# Side-chain replacements in an antibody against a Bacteroidota stress responsive protein

The target is a stress responsive protein from Bacteroidota: MIKHIVMMRLVELDIREKESQRRLIKEKLEALQGVVPSLISMEVGLNTSDRDVAFDLVLVSTFKDEAGLEAYRLHPEHVLVLNFLRSLVKETAVTDYYLD

The starting antibody Fv, numbered sequentially along each chain, is: VH: EVKLEESGAELVRPGASVTLSCAASGYTFTSHLMHWVKQPPVGGLEWIGTLAPVNNDAAYNQNFKGRATLTADKSSSTAYMELRSLTSEDSAVYYCTRLPQLGELYDDDYAMSYWGQGTSVTVSS VL: DIQMTQSPSSLSASLGGKVTITCQSSQDIDHLLGWYQHKPGKGPRLLIHYTDELQPDIPSRFSGSGSGRDYSFSISNLEPEDTATYYCLQFYGNVYTFGAGTKLELK

Predicted structure:
Amino acid sequence: MIKHIVMMRLVELDIREKESQRRLIKEKLEALQGVVPSLISMEVGLNTSDRDVAFDLVLVSTFKDEAGLEAYRLHPEHVLVLNFLRSLVKETAVTDYYLD
Amino acid sequence: EVKLEESGAELVRPGASVTLSCAASGYTFTSHLMHWVKQPPVGGLEWIGTLAPVNNDAAYNQNFKGRATLTADKSSSTAYMELRSLTSEDSAVYYCTRLPQLGELYDDDYAMSYWGQGTSVTVSS
Amino acid sequence: DIQMTQSPSSLSASLGGKVTITCQSSQDIDHLLGWYQHKPGKGPRLLIHYTDELQPDIPSRFSGSGSGRDYSFSISNLEPEDTATYYCLQFYGNVYTFGAGTKLELK
């Protein structure tokens, strides 16, 4: 089992638009579950911290193996979500790790 | 170093089929899409189709649907294109290529372009 | 399928001059477009990714701009090695369409 974790920092937006876009991103990413066959689970968390070091949101996803993660990255429905994200997300940090 | 090594030139008769190969090295073969592009003797580049080697899922230009089949062998890191029912209009140089794509935001590896050397196909009676 | 209309089909220009090539898509492609240089006997070379991002080792005299359906590519201070055919390539949703190409000749 592999965990794929991506933290995202959004472009400069006013507070109401940032909150609206974060919820829309959560909806689009979590909707991939059941649509992308290799995606076992997808959870998007919205940051509640006021610290400047904090990112705005995070996805936490699970795959059976590296082939499953690769298939997800290349899947047309995931790619459509990436198109939407590219104009909103200015920075990412990625960690992938194996589960026992 | 990423390399895409294409099969040699083909001389075929009208109505026949041809299968071209593209051996990939220097990267994880299943982590990127592989594309095929036609360069006719006159005219511009034309995208034929895209293959996801991880699961052999493919998408095609409508001009090539029903005539082209893209596959890959993961164990040899080799992509294949079969082109059927050849006519003189199919005489061209064919490239396999790894093109910029979406797959992970801000991953520079997904912003790179690599091309094979091209395979010449000549269809003659 | 997304259609790409590239203009002009050919250009003739003087050394040290400037040329501009345009591509128009049949729908909004949200900056998902690159510009390629193709010389005889070689595979195409990516010059500009994502509308305006120069690739490593590409001179700043190459530039790109645009949004929505309308995209432009310019070469300033033209040099002899710029003789080539140039293509835009859109990749919205990882579906790919080339422009018809622009053949550039230097006088």

All structures and all gains or losses in binding are computed predictions, unconfirmed by measurement.

## Step 1

What does heavy Leu33→Ala / light Leu32→Met do to the starting design?

The pair is predicted to strengthen binding and becomes the working design. In CDR-H1, the smaller alanine gives up most of the contact with target Leu74. In CDR-L1, methionine packs against target Asn83 as leucine did, and light Tyr50 now does too. A flexible methionine may fit better here, but neither replacement is tested alone.

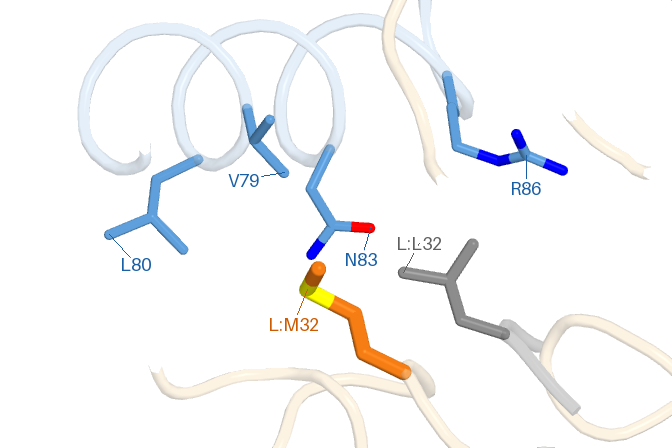
Light Leu32→Met near target Val79, Leu80, Asn83 and Arg86, with the old side chain gray, the new one orange and the target's residues blue. Dashes in these pictures mark polar contacts in a single prediction; the text goes by what most predictions agree on, which may be fewer bonds.

## Step 2

How does light Asp30→Ala / Tyr50→Phe compare with the working design?

It ranks worse and is dropped. Both original side chains, in CDR-L1 and CDR-L2, hydrogen-bond to target Asn83. Alanine keeps only a backbone hydrogen bond, and phenylalanine rests on target Arg86 alone. The amide of Asn83 probably needs these polar partners.

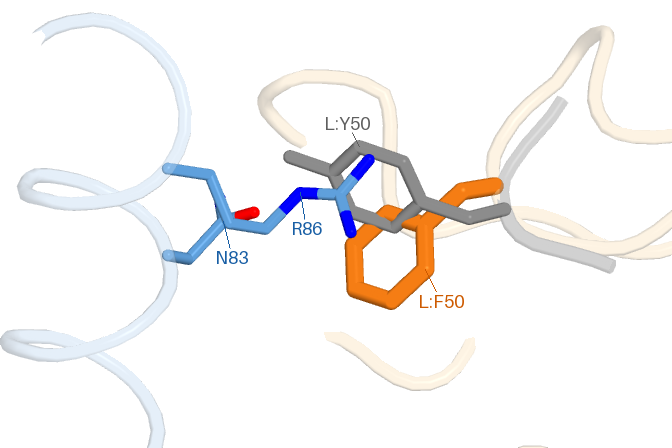
Light Tyr50→Phe beside target Asn83 and Arg86.

## Step 3

What follows from heavy Leu102→Thr / Glu104→Tyr / light Tyr50→Phe / Tyr92→Phe?

The set is predicted to destabilize the complex greatly and is discarded. No reliable pose emerges, so only the old contacts offer clues. In CDR-H3, Leu102 lies against target Val79, Leu82, Asn83 and Arg86, while Glu104 forms a salt bridge with target Arg73. Light Tyr92, in CDR-L3, touches target Leu80. Removing the glutamate's charge and Tyr50's hydroxyl may contribute.

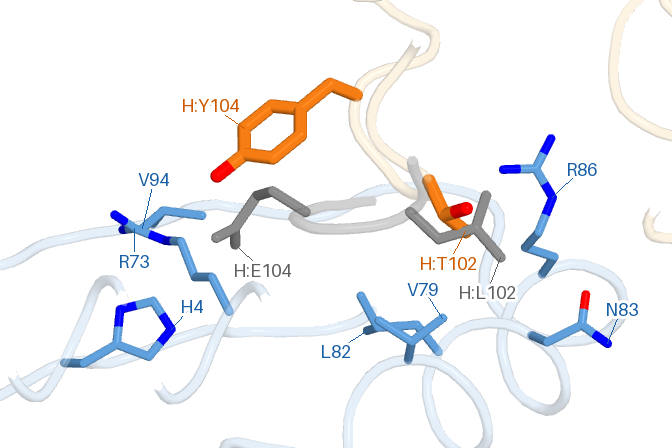
Heavy Leu102→Thr / Glu104→Tyr, laid onto the earlier pose, near target Arg73, Val79, Leu82 and Asn83.

## Step 4

How does heavy Thr30→His / Gly103→Tyr / Leu105→Phe / light Asn94→Leu fare?

This variant is predicted to bind far worse and is rejected. Leu105 in CDR-H3 nestles among target Leu82, Leu85, Arg86, Val89 and Thr92, whereas phenylalanine reaches only Thr92. Tyr103 hydrogen-bonds to target Arg73, while heavy Glu104 trades that salt bridge for a hydrogen bond to target His4.

Heavy Tyr106 loses target Val89, and His30 in CDR-H1 touches target Glu70 without threonine's hydrogen bond. Light residue 94 stays against target Pro76. The added rings may crowd CDR-H3 out of place.

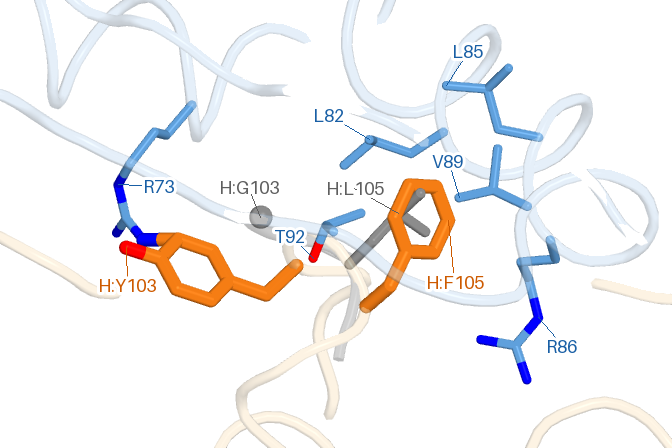
Heavy Leu105→Phe / Gly103→Tyr near target Arg73, Leu82, Leu85 and Thr92.

## Step 5

What is the effect of heavy Leu105→Pro / light Tyr50→Trp?

The pair is predicted to weaken binding sharply and is not kept. The complex has no dependable pose. Proline probably cannot fill leucine's hydrophobic niche, and tryptophan lacks the hydroxyl that tyrosine offers target Asn83.

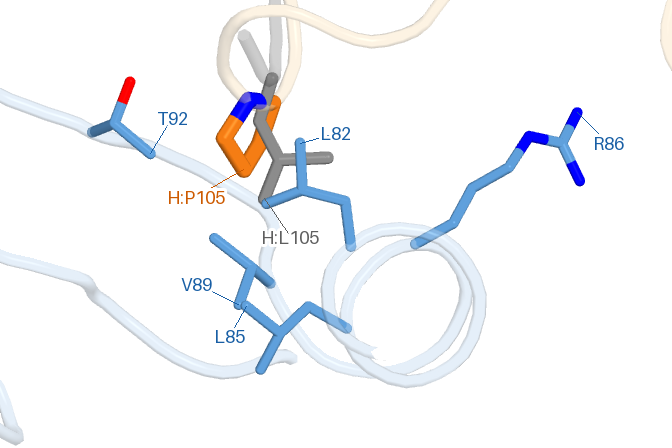
Heavy Leu105→Pro among target Leu82, Leu85, Arg86, Val89 and Thr92.

## Step 6

What happens with light Met32→Gln alone?

It is predicted to diminish binding, so methionine stays. Glutamine still packs against target Asn83 and adds a hydrogen bond to it. However, light Asp30 loses its backbone hydrogen bond to that residue, and light Tyr50 loses its packing there. The new bond seems to cost more among its neighbors than it earns.

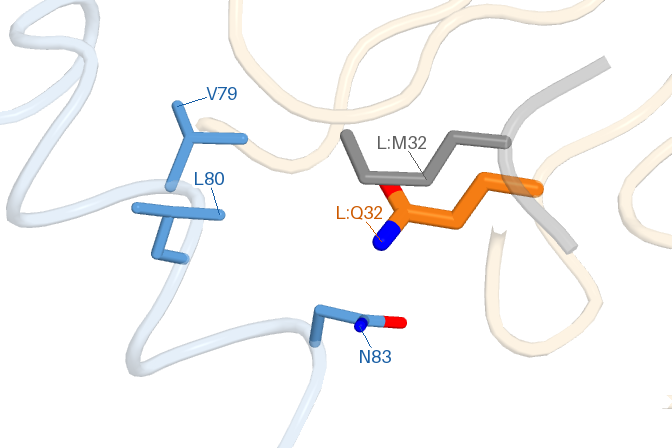
Light Met32→Gln near target Val79, Leu80 and Asn83.

## Step 7

Where does heavy Ala52→Ile / Gly103→Trp / Leu105→Tyr / light Met32→Tyr land?

It ranks far worse and is set aside. Ile52 in CDR-H2 packs against target Leu74, Trp103 against Arg73 and Leu82, and light Tyr32 against Asn83 and Arg86. Yet the antibody shifts, Tyr105 finds no lasting contact, heavy Leu102 leaves target Val79 and Leu82, and heavy Thr30 loses its hydrogen bond. New light-chain hydrogen bonds to target Arg86 and Glu77 apparently cannot offset the lost hydrophobic packing.

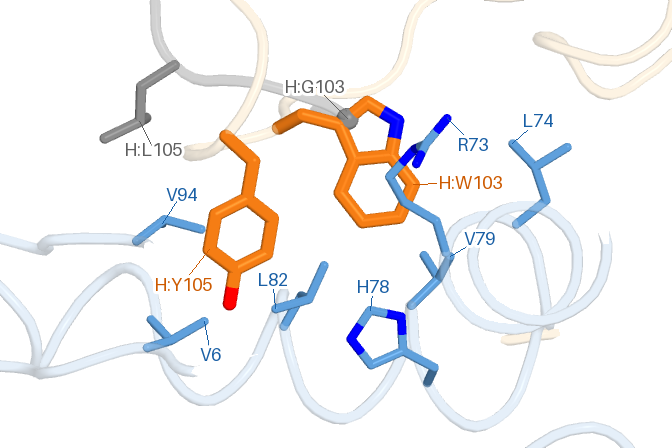
Heavy Leu105→Tyr / Gly103→Trp, with the old binder laid onto the new pose, near target Arg73, Leu74, Val79 and Leu82.

## Step 8

What comes of heavy Ala52→Ser / Asn55→Pro / Gly103→Leu / Tyr106→Leu?

The set is predicted to diminish binding greatly and is abandoned. Tyr106 in CDR-H3 hydrogen-bonds to the backbone of target Val89 and lies against Val89, Lys90 and Thr92. Leucine there touches only Lys90 and Glu91, so a ring may cover this strand better.

Leu103 meets target Leu74, while CDR-H2 positions 52 and 55 still just graze the target. The pose also moves, breaking heavy Thr30's hydrogen bond to target Glu70 and heavy Val54's contact with target Ala71.

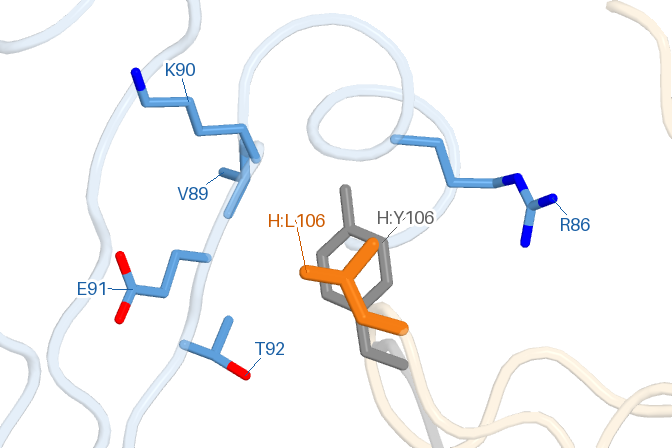
Heavy Tyr106→Leu beside target Val89, Lys90, Glu91 and Thr92.

## Step 9

How does the complex respond to heavy Ala52→Gly / Tyr106→Ser / light Asp30→Met / Asn94→Ala?

The set is predicted to destabilize it severely and is left behind. With no trustworthy pose, the cause is uncertain. Serine is probably too small to cover the target strand as Tyr106 does, and methionine cannot reproduce Asp30's side-chain hydrogen bond to target Asn83.

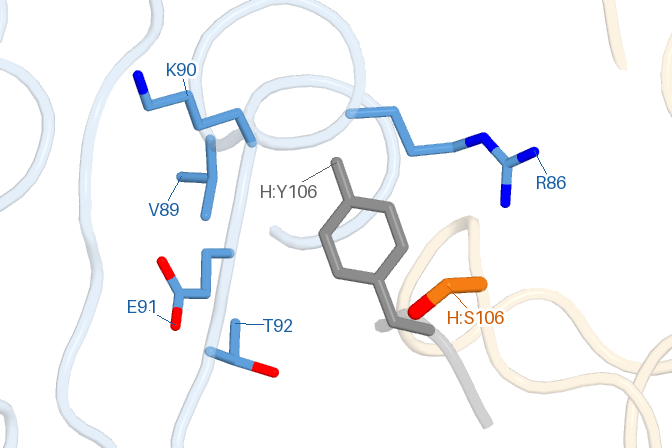
Heavy Tyr106→Ser, laid onto the earlier pose, beside target Val89, Lys90 and Thr92.

## Step 10

What about heavy Thr28→Tyr / His32→Tyr / Leu102→Gln / light Asp30→Gln?

Binding is predicted to weaken greatly, and the working design stands. The variant cannot be placed with confidence. Thr28 and His32 in CDR-H1 only brush the target, so likelier causes are a polar glutamine facing target Val79 and Leu82, or disturbed hydrogen bonding at target Asn83.

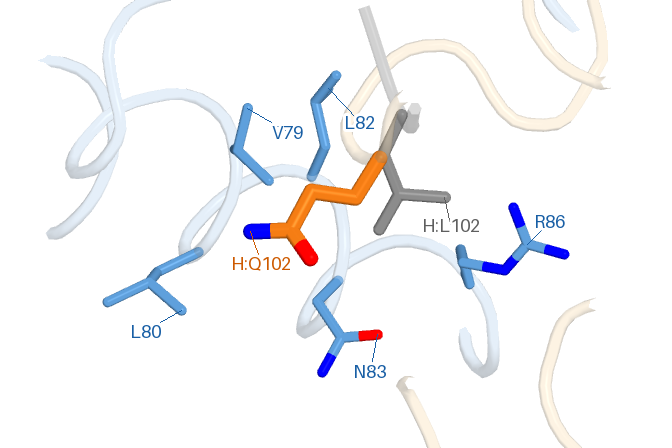
Heavy Leu102→Gln, laid onto the earlier pose, near target Val79, Leu82, Asn83 and Arg86.

## Step 11

Which way does light Tyr50→Asp / Asn94→His move the design?

The pair is predicted to bind worse and is not adopted. Aspartate forms a salt bridge with target Arg86, but light Glu53 in CDR-L2 loses its own, and tyrosine's contacts with target Asn83 vanish. His94 touches target Pro76 as asparagine did. The new charge appears merely to displace an existing partner.

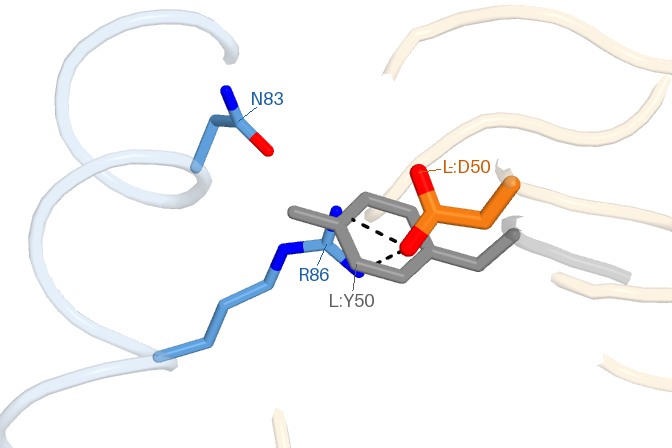
Light Tyr50→Asp beside target Asn83 and Arg86.

## Step 12

What results from heavy Gly103→Asp / Glu104→Pro / Met112→Arg / light Met32→Leu?

The variant ranks far worse and is dropped, yielding no credible pose. Proline removes Glu104's salt bridge with target Arg73 and may distort CDR-H3, and the neighboring aspartate apparently cannot compensate. Met112, later in that loop, has no stable target contact to lose. The share due to restoring light Leu32 is unknown.

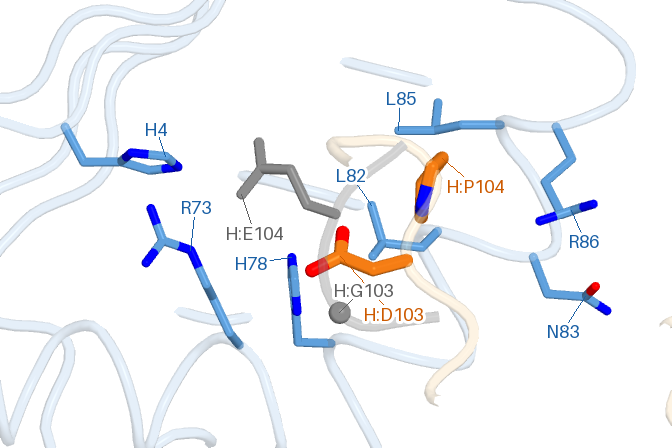
Heavy Glu104→Pro / Gly103→Asp, laid onto the earlier pose, near target Arg73, His78 and Leu82.

## Step 13

How does heavy Thr28→Phe / Leu102→Pro perform?

It is predicted to bind much worse and is rejected. Phe28 makes no lasting contact where threonine skimmed target Glu70. Proline keeps target Val79 and Leu82 but loses Asn83 and Arg86. These changes seem small for so large a drop, so proline's constraint on the loop backbone may matter.

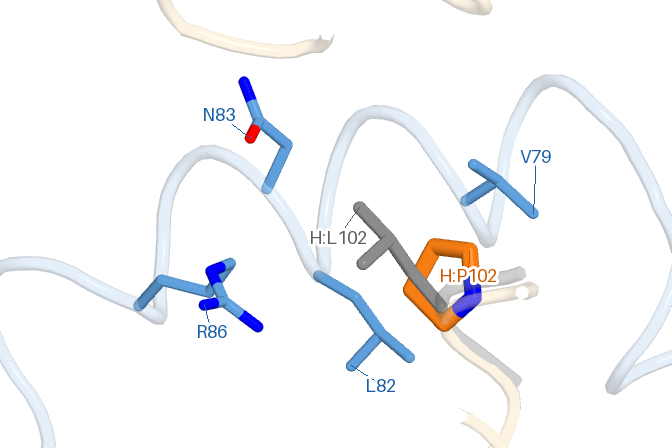
Heavy Leu102→Pro near target Val79, Leu82, Asn83 and Arg86.

## Step 14

What does heavy Tyr106→Phe do by itself?

It is predicted to stabilize the complex and joins the working design. The hydrogen bond to target Val89's backbone disappears, but the ring still packs against Val89, Lys90 and Thr92 and now reaches Glu91. This suggests that the ring matters more here than the hydroxyl.

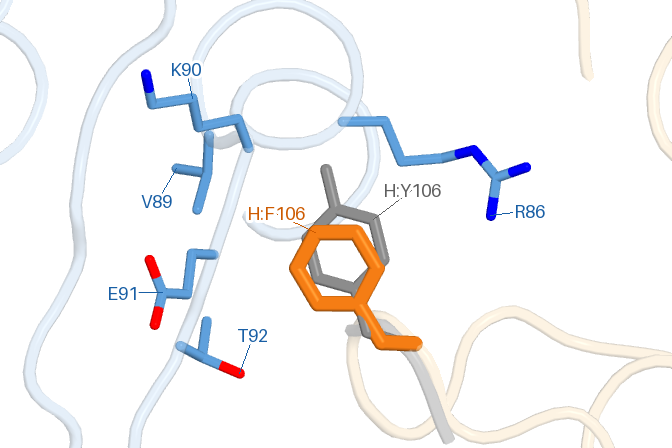
Heavy Tyr106→Phe beside target Val89, Lys90, Glu91 and Thr92.

## Step 15

How does heavy Met34→Ile / Leu102→Val / Gly103→Thr / Met112→Arg compare?

The set is predicted to boost binding and is carried forward. Valine keeps target Leu82 and Asn83 while releasing Val79 and Arg86, and heavy Gln101 takes over Val79. Threonine packs against target Arg73, which glycine hardly reached. Positions 34, in CDR-H1, and 112 have no consistent target contact before or after. Compact side chains may let CDR-H3 settle, though no single replacement can be credited.

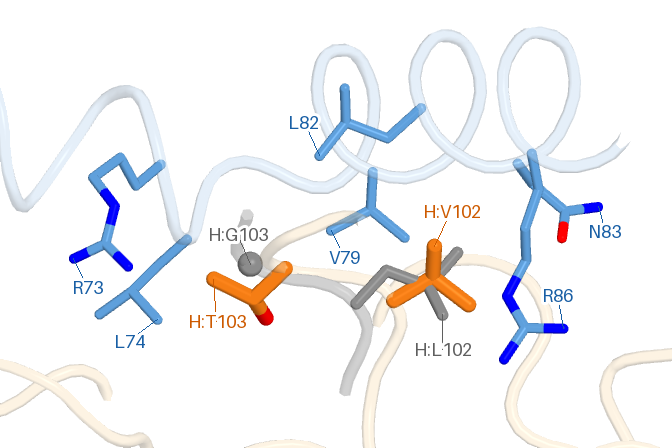
Heavy Leu102→Val / Gly103→Thr near target Arg73, Val79, Leu82 and Asn83.

## What the predictions favor

The best design combines steps 1, 14 and 15. It ranks far better than the start and has a confidently predicted interface.

Its sequence is: VH: EVKLEESGAELVRPGASVTLSCAASGYTFTSHAIHWVKQPPVGGLEWIGTLAPVNNDAAYNQNFKGRATLTADKSSSTAYMELRSLTSEDSAVYYCTRLPQVTELFDDDYARSYWGQGTSVTVSS VL: DIQMTQSPSSLSASLGGKVTITCQSSQDIDHMLGWYQHKPGKGPRLLIHYTDELQPDIPSRFSGSGSGRDYSFSISNLEPEDTATYYCLQFYGNVYTFGAGTKLELK

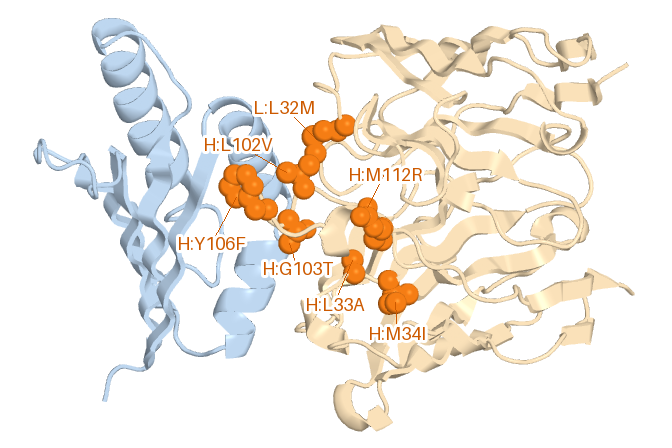
The final complex, with the target pale blue, the binder pale orange and side chains that differ from the start as orange spheres.

The predictions favor a CDR-H3 that fits the target's helical face and adjoining strand. Heavy 102 suits valine or leucine against target Leu82, and heavy 103 suits threonine or glycine. Heavy Glu104 pairs with target Arg73, heavy Leu105 sits among target Leu82, Leu85 and Val89, and heavy Phe106 covers target Val89 through Thr92.

In the light chain, they favor Asp30 and Tyr50 as hydrogen-bond partners for target Asn83, nonpolar Met32 beside them, and Glu53 opposite target Arg86.

They disfavor glutamine at light 32. On the less certain evidence of combined replacements, they also disfavor proline at heavy 102, 104 or 105, polar residues at heavy 102, rings at heavy 103 or 105, and loss of the ring at heavy 106 or the tyrosine at light 50.